Designing a nanobody against Komagataella cytochrome c oxidase assembly factor 6

A tyrosine on a helical face of this target, Komagataella cytochrome c oxidase assembly factor 6, touches all three binding loops of the starting nanobody. All structures and binding effects here are computed predictions, with no experimental measurements behind them.

Target: MALFSFSKQEEKAPTRSQRKLCWDARDEFFRCLDNIDVINSLDGRNKKTVTTECGTEEKFFEQNCAVSWVKYFKEKRVFDEKKAQLLKEAESQDATVIPLSGIRK

Starting nanobody: QVQLQESGGGLVQAGGSLRLSCAASGYITSFDAMGWYRQAPGKEREFVAAITIVLTTYYADSVKGRFTISRDNAKNTVYLQMNSLKPEDTAVYYCAALLLNPDYHLYWGQGTQVTVSS

Structure prediction before any mutation:
């Protein structure tokens, strides 16, 4: 498997147009997730809702991106949201150096 | 301008260990993935291991269980701990870093020699 292409692994990195299709499909799926307030589409508790409300967009995303890219982009979405939440909480606490002992439940 | 600097290569006896490091300099601090490739004389460059910014790891079958990749996002540095080294691990090891935004860019280091003697 070619590491950073995440394609069949083969032998070839995806072309620019293949990447554009993948990223556009990702963006359409993520817009759909935004509209239904789902951050983590990999969470089994969201699976029914995502399939029902964004299934078409998800299938298009999966058809136009390598499996590893689909997994990575879904993971990165969750990571970016957690990072944004932690930064937002630090700012509301005046960002003094207090160890963040965890996210409140 | 991005530079990748490998270190930690050298000569080691079979069964030994080495730890490679690769530090990225410049103002890009959030590569989507970093990893390692290797190339032995007369062979194609081959994938060894990678780690994404979200810490998901990938390994070539030939190194699974012996090599461990990790990264320190604060230092913009990727590490490869190589244990149970074999003569067939002898190669130049190249650091690679992938940036997807705004467009696909793959950066390469200069390479560091790893030689495993029997």
């Amino acid at each position: 498997m070619a590491l950073f292409s995440f394609s069949k692994q083969e032998e070839k990195a995806p072309t620019r147009s293949q990447r554009k299709l993948c990223w556009d499909a990702r963006d359409e799926f993520f817009r759909c997730l935004d509209n239904i307030d789902v951050i983590n589409s990999l969470d089994g508790r969201n699976k029914k809702t995502v399939t029902t409300e964004c299934g078409t967009e998800e299938k298009f995303f999966e058809q136009n991106c390598a499996v590893s890219w689909v997994k990575y982009f879904k993971e990165k979405r969750v990571f970016d949201e957690k990072k944004a939440q932690l930064l937002k909480e630090a700012e509301s606490q005046d960002a003094t150096v207090i160890p963040l002992s965890g996210i409140r439940k | 301008q991005v530079q990748l600097q490998e270190s930690g290569g050298g000569l080691v006896q079979a069964g030994g260990s080495l730890r490679l490091s690769c530090a990225a300099s410049g103002y890009i601090t959030s590569f989507d993935a970093m990893g390692w490739y290797r190339q032995a004389p007369g062979k194609e460059r081959e994938f060894v291991a990678a780690i994404t910014i979200v810490l998901t790891t990938y390994y070539a079958d030939s190194v699974k269980g012996r090599f461990t990749i990790s990264r320190d996002n604060a230092k913009n540095t990727v590490y490869l701990q190589m244990n149970s080294l074999k003569p067939e691990d002898t190669a130049v090891y190249y650091c690679a870093a992938l940036l997807l935004n705004p467009d696909y860019h793959l950066y390469w280091g200069q390479g560091t020699q790893v030689t495993v003697s029997s």

Numbering is sequential along each chain. The tyrosine is target Y72, with W69, F73, E75, K76 and F79 nearby. Each variant is compared with the baseline, the best design so far. Mutated residues are always the binder's, and the residues they touch are the target's.

Variant 1. I53D replaces a CDR2 isoleucine resting against target Y72 and K76. Taken on its own, it appears to strongly disfavor predicted binding and is dropped. The model cannot place the binder reliably. Aspartate could in principle pair with lysine, but losing nonpolar contact and burying a charge probably cost more.

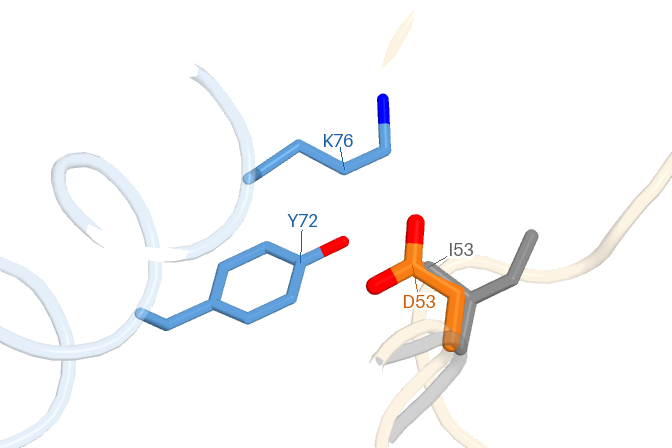
I53D overlaid on the baseline pose near Y72 and K76, with the old side chain gray, the new one orange and target residues blue. In every panel, a dashed line is a polar contact in that particular model; the discussion ignores those that don't recur across predictions.

Variant 2. D32I removes a CDR1 hydrogen bond to Y72, M34I changes a residue without steady contact, and D103E lengthens a CDR3 side chain salt-bridged to R16 and R19. From what the model says, the set likely diminishes binding sharply, so the baseline stays. No dependable pose emerges. The lost hydrogen bond is one suspect, but the mutations cannot be separated.

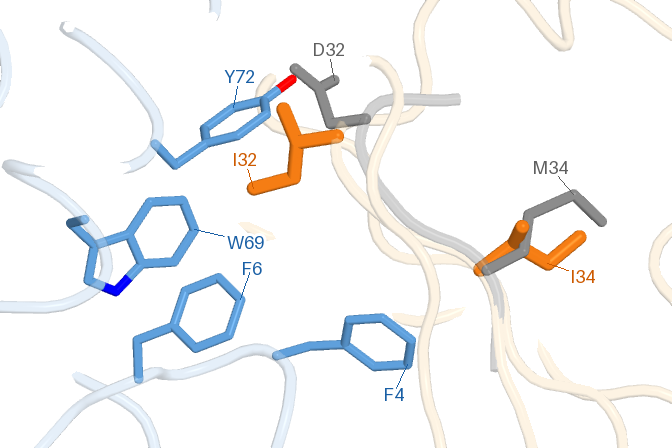
D32I and M34I overlaid on the baseline pose near F4, W69 and Y72.

Variant 3. A33I, T52N and I53F alter residues touching F4, Y72, and both Y72 and K76, respectively. The combination seems to enhance predicted affinity and becomes the baseline. Binder I33 still meets F4, N52 adds a hydrogen bond to E75, and F53 extends to F79. More nonpolar coverage and a new polar link plausibly share the credit.

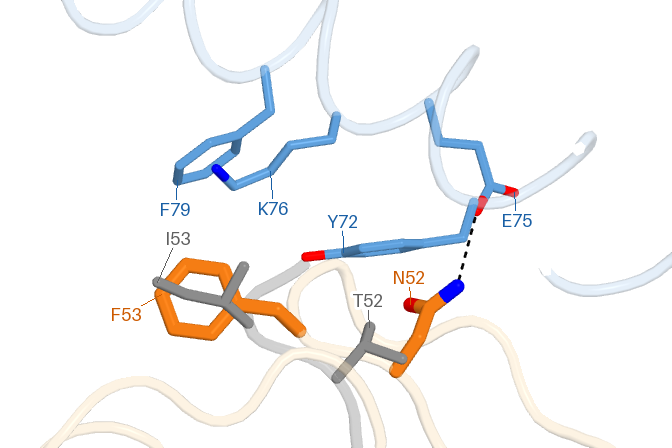
I53F and T52N with Y72, E75, K76 and F79.

Variant 4. F53S removes that new ring, L100I reshapes a leucine among W23, W69, Y72 and F73, and P102L replaces a proline whose backbone hydrogen-bonds to W23. Predicted affinity is far below the baseline's, and all three are discarded. The binding mode becomes uncertain, perhaps because CDR2 loses nonpolar surface while CDR3 changes shape.

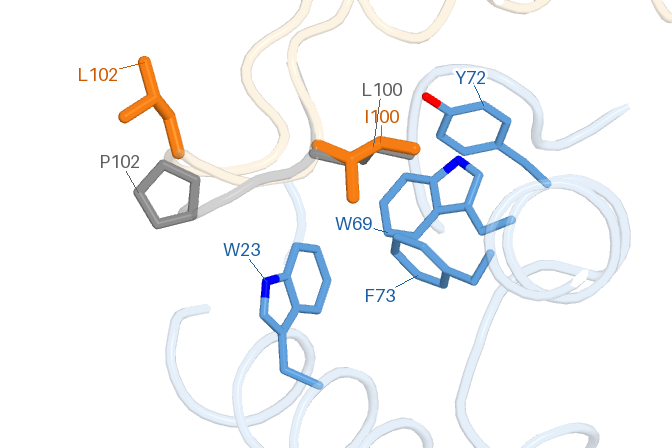
L100I and P102L overlaid on the baseline pose near W23, W69, Y72 and F73.

Variant 5. D32P replaces the aspartate bonded to Y72, A50V enlarges a residue touching F4, and A96P alters a CDR3 position without steady contact. With these mutations, computed affinity falls steeply and the baseline stands. No convincing complex forms. Proline restricts the backbone and lacks an amide hydrogen, so either new proline might distort its loop.

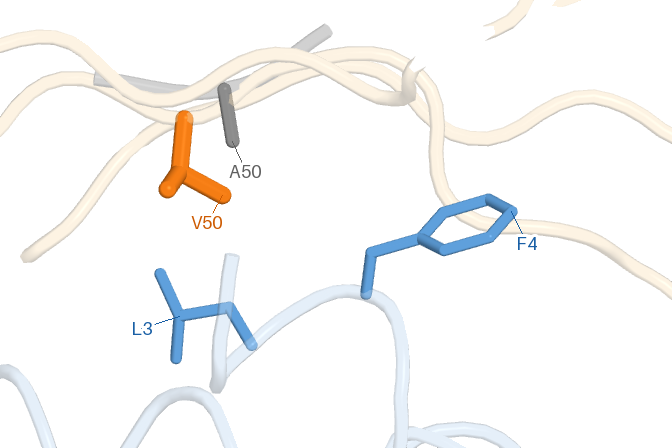
A50V with L3 and F4.

Variant 6. V54F enlarges a CDR2 valine touching E75 and F79. By itself, it appears to favor binding in the model and is carried forward. The ring contacts Y72, E75, K76 and F79, while binder F53 gives up Y72 and K76. Phenylalanine probably covers this patch more fully than valine, lying against both aromatic rings and the nonpolar stems of the charged residues.

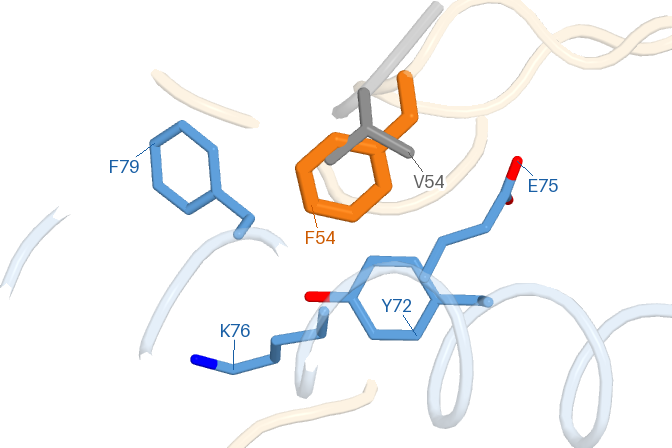
V54F with Y72, E75, K76 and F79.

Variant 7. Three CDR3 residues change: L98R at F4 and W69, L100F in the aromatic cluster, and Y104K against A13, P14, R19 and W69. The model suggests much weaker binding, and none is kept. The binder finds no reliable position. Two positive charges near W69 and a bulkier residue at 100 could each interfere.

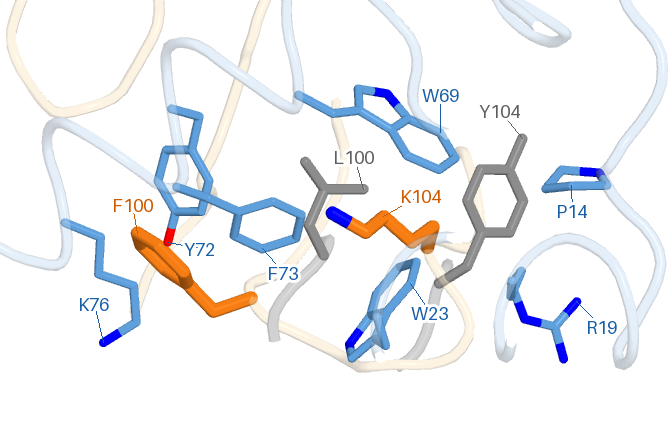
L100F and Y104K overlaid on the baseline pose near R19, W23, W69 and Y72.

Variant 8. M34E puts an acid at a CDR1 position with no steady target contact. It seems to diminish predicted affinity greatly and is rejected. Binder E34 only grazes F4, and N52 and T56 both lose their hydrogen bonds to E75. This methionine usually points into a nanobody's core, so a charge there may unsettle the loops.

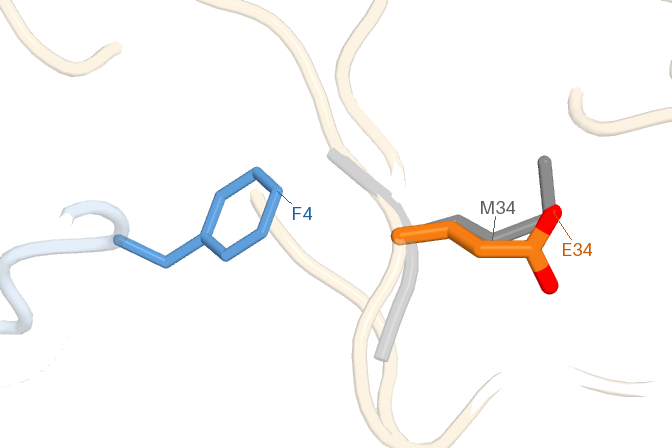
M34E near F4, with the old binder overlaid on the new pose.

Variant 9. Y104K now comes alone, replacing the ring against A13, P14, R19 and W69. Computed affinity is greatly diminished versus the baseline, which stays. The model settles on no trustworthy pose. Lysine lacks the broad flat surface and may also repel R19. This mutation alone could account for variant 7, leaving the other two unjudged.

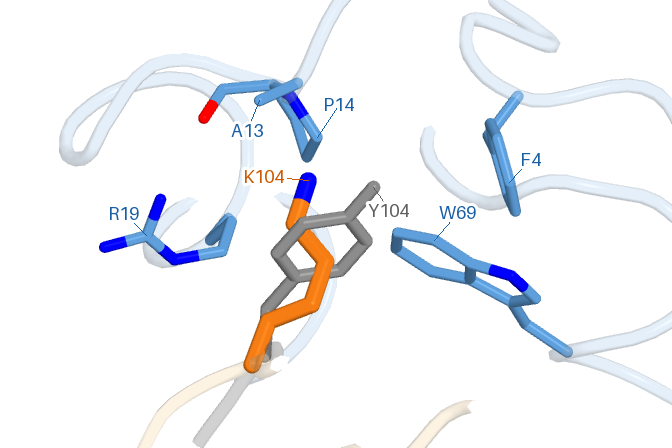
Y104K overlaid on the baseline pose near A13, P14, R19 and W69.

Variant 10. F54W enlarges the ring at the Y72 and F79 patch, T56A removes a hydrogen bond to E75, and Y58S shrinks a residue touching S68. With CDR2 modified this way, predicted affinity plunges and the set is dropped. The pose is unresolved. Crowding at 54 or lost contacts at 56 and 58 could be responsible.

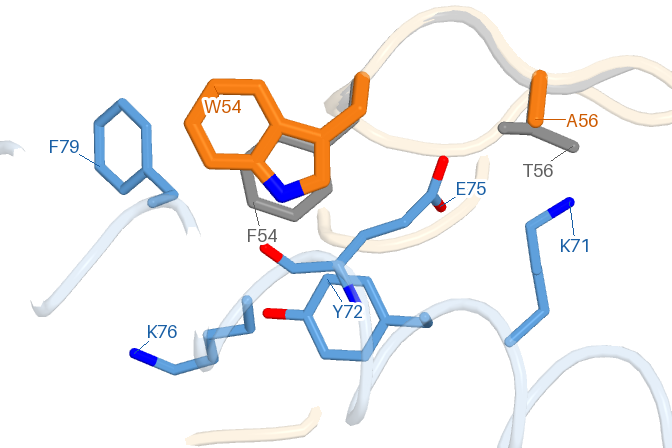
F54W and T56A overlaid on the baseline pose near Y72, E75 and F79.

Variant 11. Y104G removes the side chain lying against A13, P14, R19 and W69. On its own, it appears to heavily disfavor modelled binding and is not kept. Glycine just brushes R19, the binder shifts, and its P102 loses the backbone bond to W23. Since no charge is added, the missing tyrosine is the simplest explanation for both this result and Y104K.

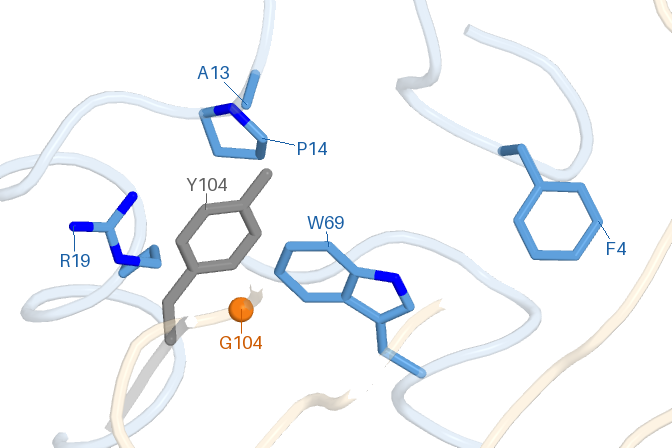
Y104G with A13, P14, R19 and W69.

Variant 12. D32T changes the hydrogen-bond partner of Y72, L98I reshapes a contact with F4 and W69, and N101F replaces a residue touching K76. According to the model, binding likely suffers badly, so the baseline holds. No clear docking geometry emerges. Threonine may not reproduce the aspartate's bond, though the added ring could also be at fault.

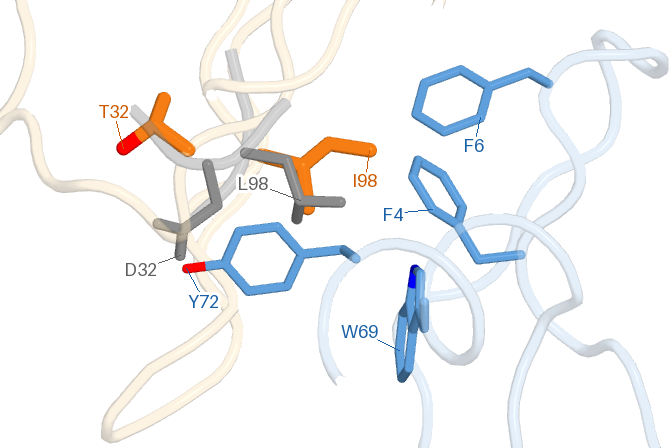
L98I and D32T overlaid on the baseline pose near F4, W69 and Y72.

Variant 13. T56S trims the threonine bonded to E75, Y58H changes the ring touching S68, and Y59R replaces a residue without steady contact. Together they seem to enhance predicted affinity and form the new baseline. Binder S56 keeps the bond and adds K71, H58 touches V67 and S68, and R59 makes no steady contact. Binder N101 also gains a hydrogen bond to Y72. Smaller side chains at 56 and 58 may seat the binder more closely, though no mutation is isolated.

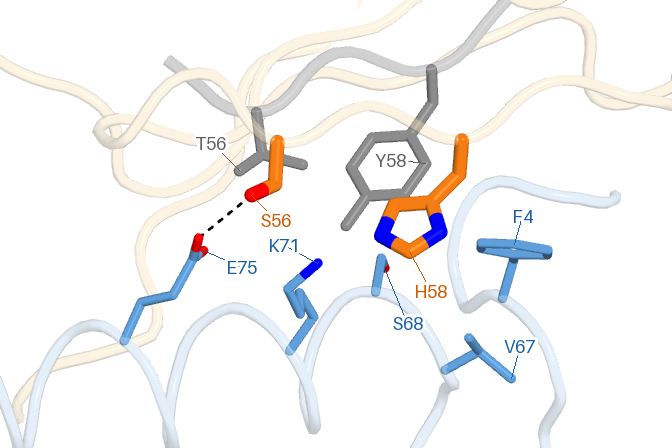
Y58H and T56S with V67, S68, K71 and E75.

Variant 14. L98V shortens a leucine that now touches W69. Predicted affinity is roughly retained, and the baseline keeps its leucine. Valine meets L3 instead, while binder F47 and Y104 pick up M1 and F4. These contacts with the target's N-terminus may offset the loss at W69.

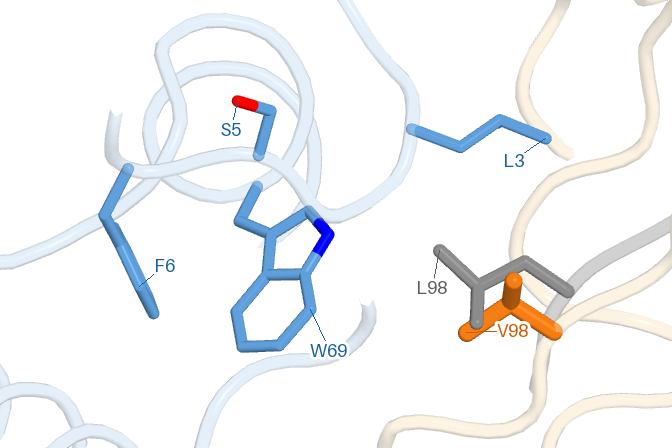
L98V with L3, F6 and W69.

Variant 15. D32I removes the aspartate's bond to Y72, F54K replaces the ring spanning Y72 to F79, and H58Y restores tyrosine beside V67 and S68. With this set, expected affinity drops sharply and nothing carries forward. The binder's placement is unreliable. Two Y72 contacts change at once, and a lysine near K76 may add repulsion.

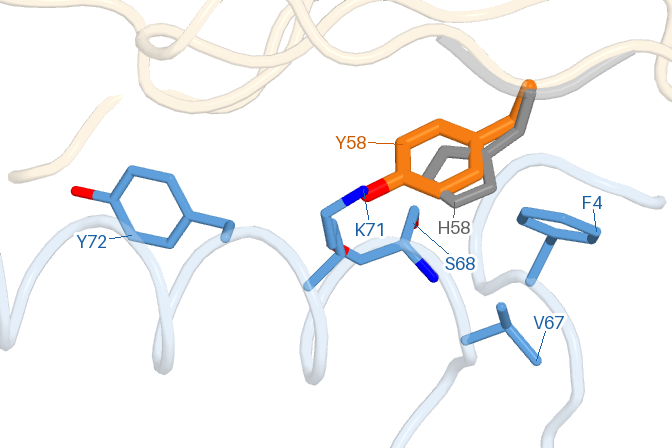
H58Y overlaid on the baseline pose near V67, S68 and K71.

Variant 16. S30E and F53Q change residues without steady contact in this baseline, and I33W enlarges one touching S68 and W69. As a group, they appear to strongly disfavor predicted binding and are discarded. Binder W33 reaches F4, F6, S68 and Y72, Q53 hydrogen-bonds to Y72, and E30 remains uninvolved. However, the pose shifts, breaking the links from binder S56 to K71, L98 to W69 and N101 to Y72. The bulky tryptophan may force that trade.

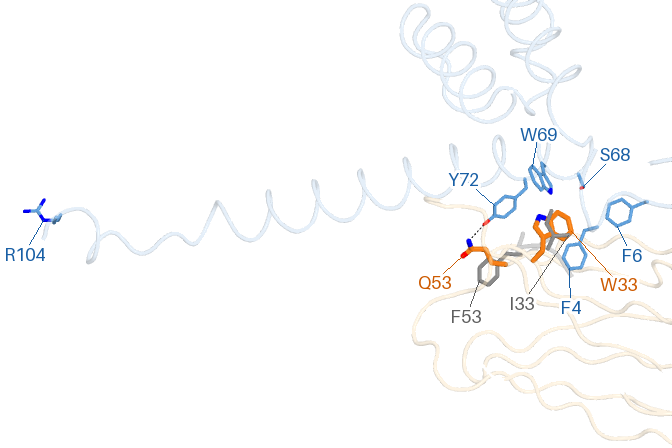
I33W and F53Q with F4, F6, S68, W69 and Y72.

The best design is variant 13, carrying A33I, T52N, I53F, V54F, T56S, Y58H and Y59R. Its interface is modelled with confidence, and its predicted binding is far better than the starting nanobody's.

Final nanobody: QVQLQESGGGLVQAGGSLRLSCAASGYITSFDIMGWYRQAPGKEREFVAAINFFLSTHRADSVKGRFTISRDNAKNTVYLQMNSLKPEDTAVYYCAALLLNPDYHLYWGQGTQVTVSS

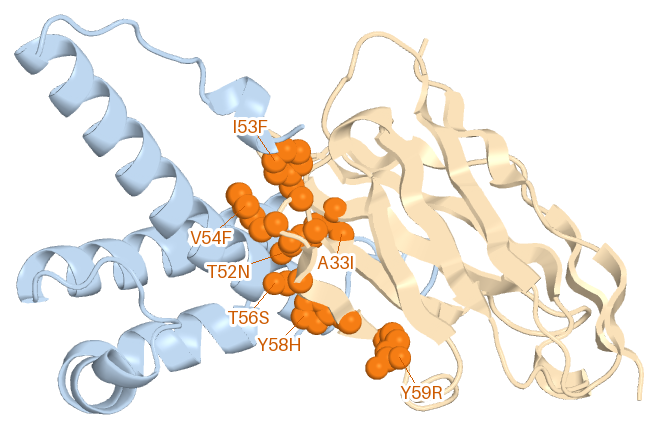
The final complex, with the target pale blue, the binder pale orange and side chains that differ from the start as orange spheres.

The predictions favor a binder that covers the target's aromatic helical face and hydrogen-bonds around it. The clearest evidence supports phenylalanine at binder position 54, over Y72, K76 and F79, and tyrosine at 104, against P14, R19 and W69. Aliphatic side chains at binder 33, 98 and 100 surround W69, with valine also tolerated at 98.

The polar preferences rest on combined mutations and are less certain. Binder D32 and N101 hydrogen-bond to Y72, N52 and S56 do the same with E75, and H58 lies against V67 and S68. Every variant replacing D32 fares much worse, though always alongside other mutations.

The predictions argue against an acid at binder 34 or 53, against removing the ring at 104, and, more tentatively, against new prolines or bulk that pushes the binder out of position.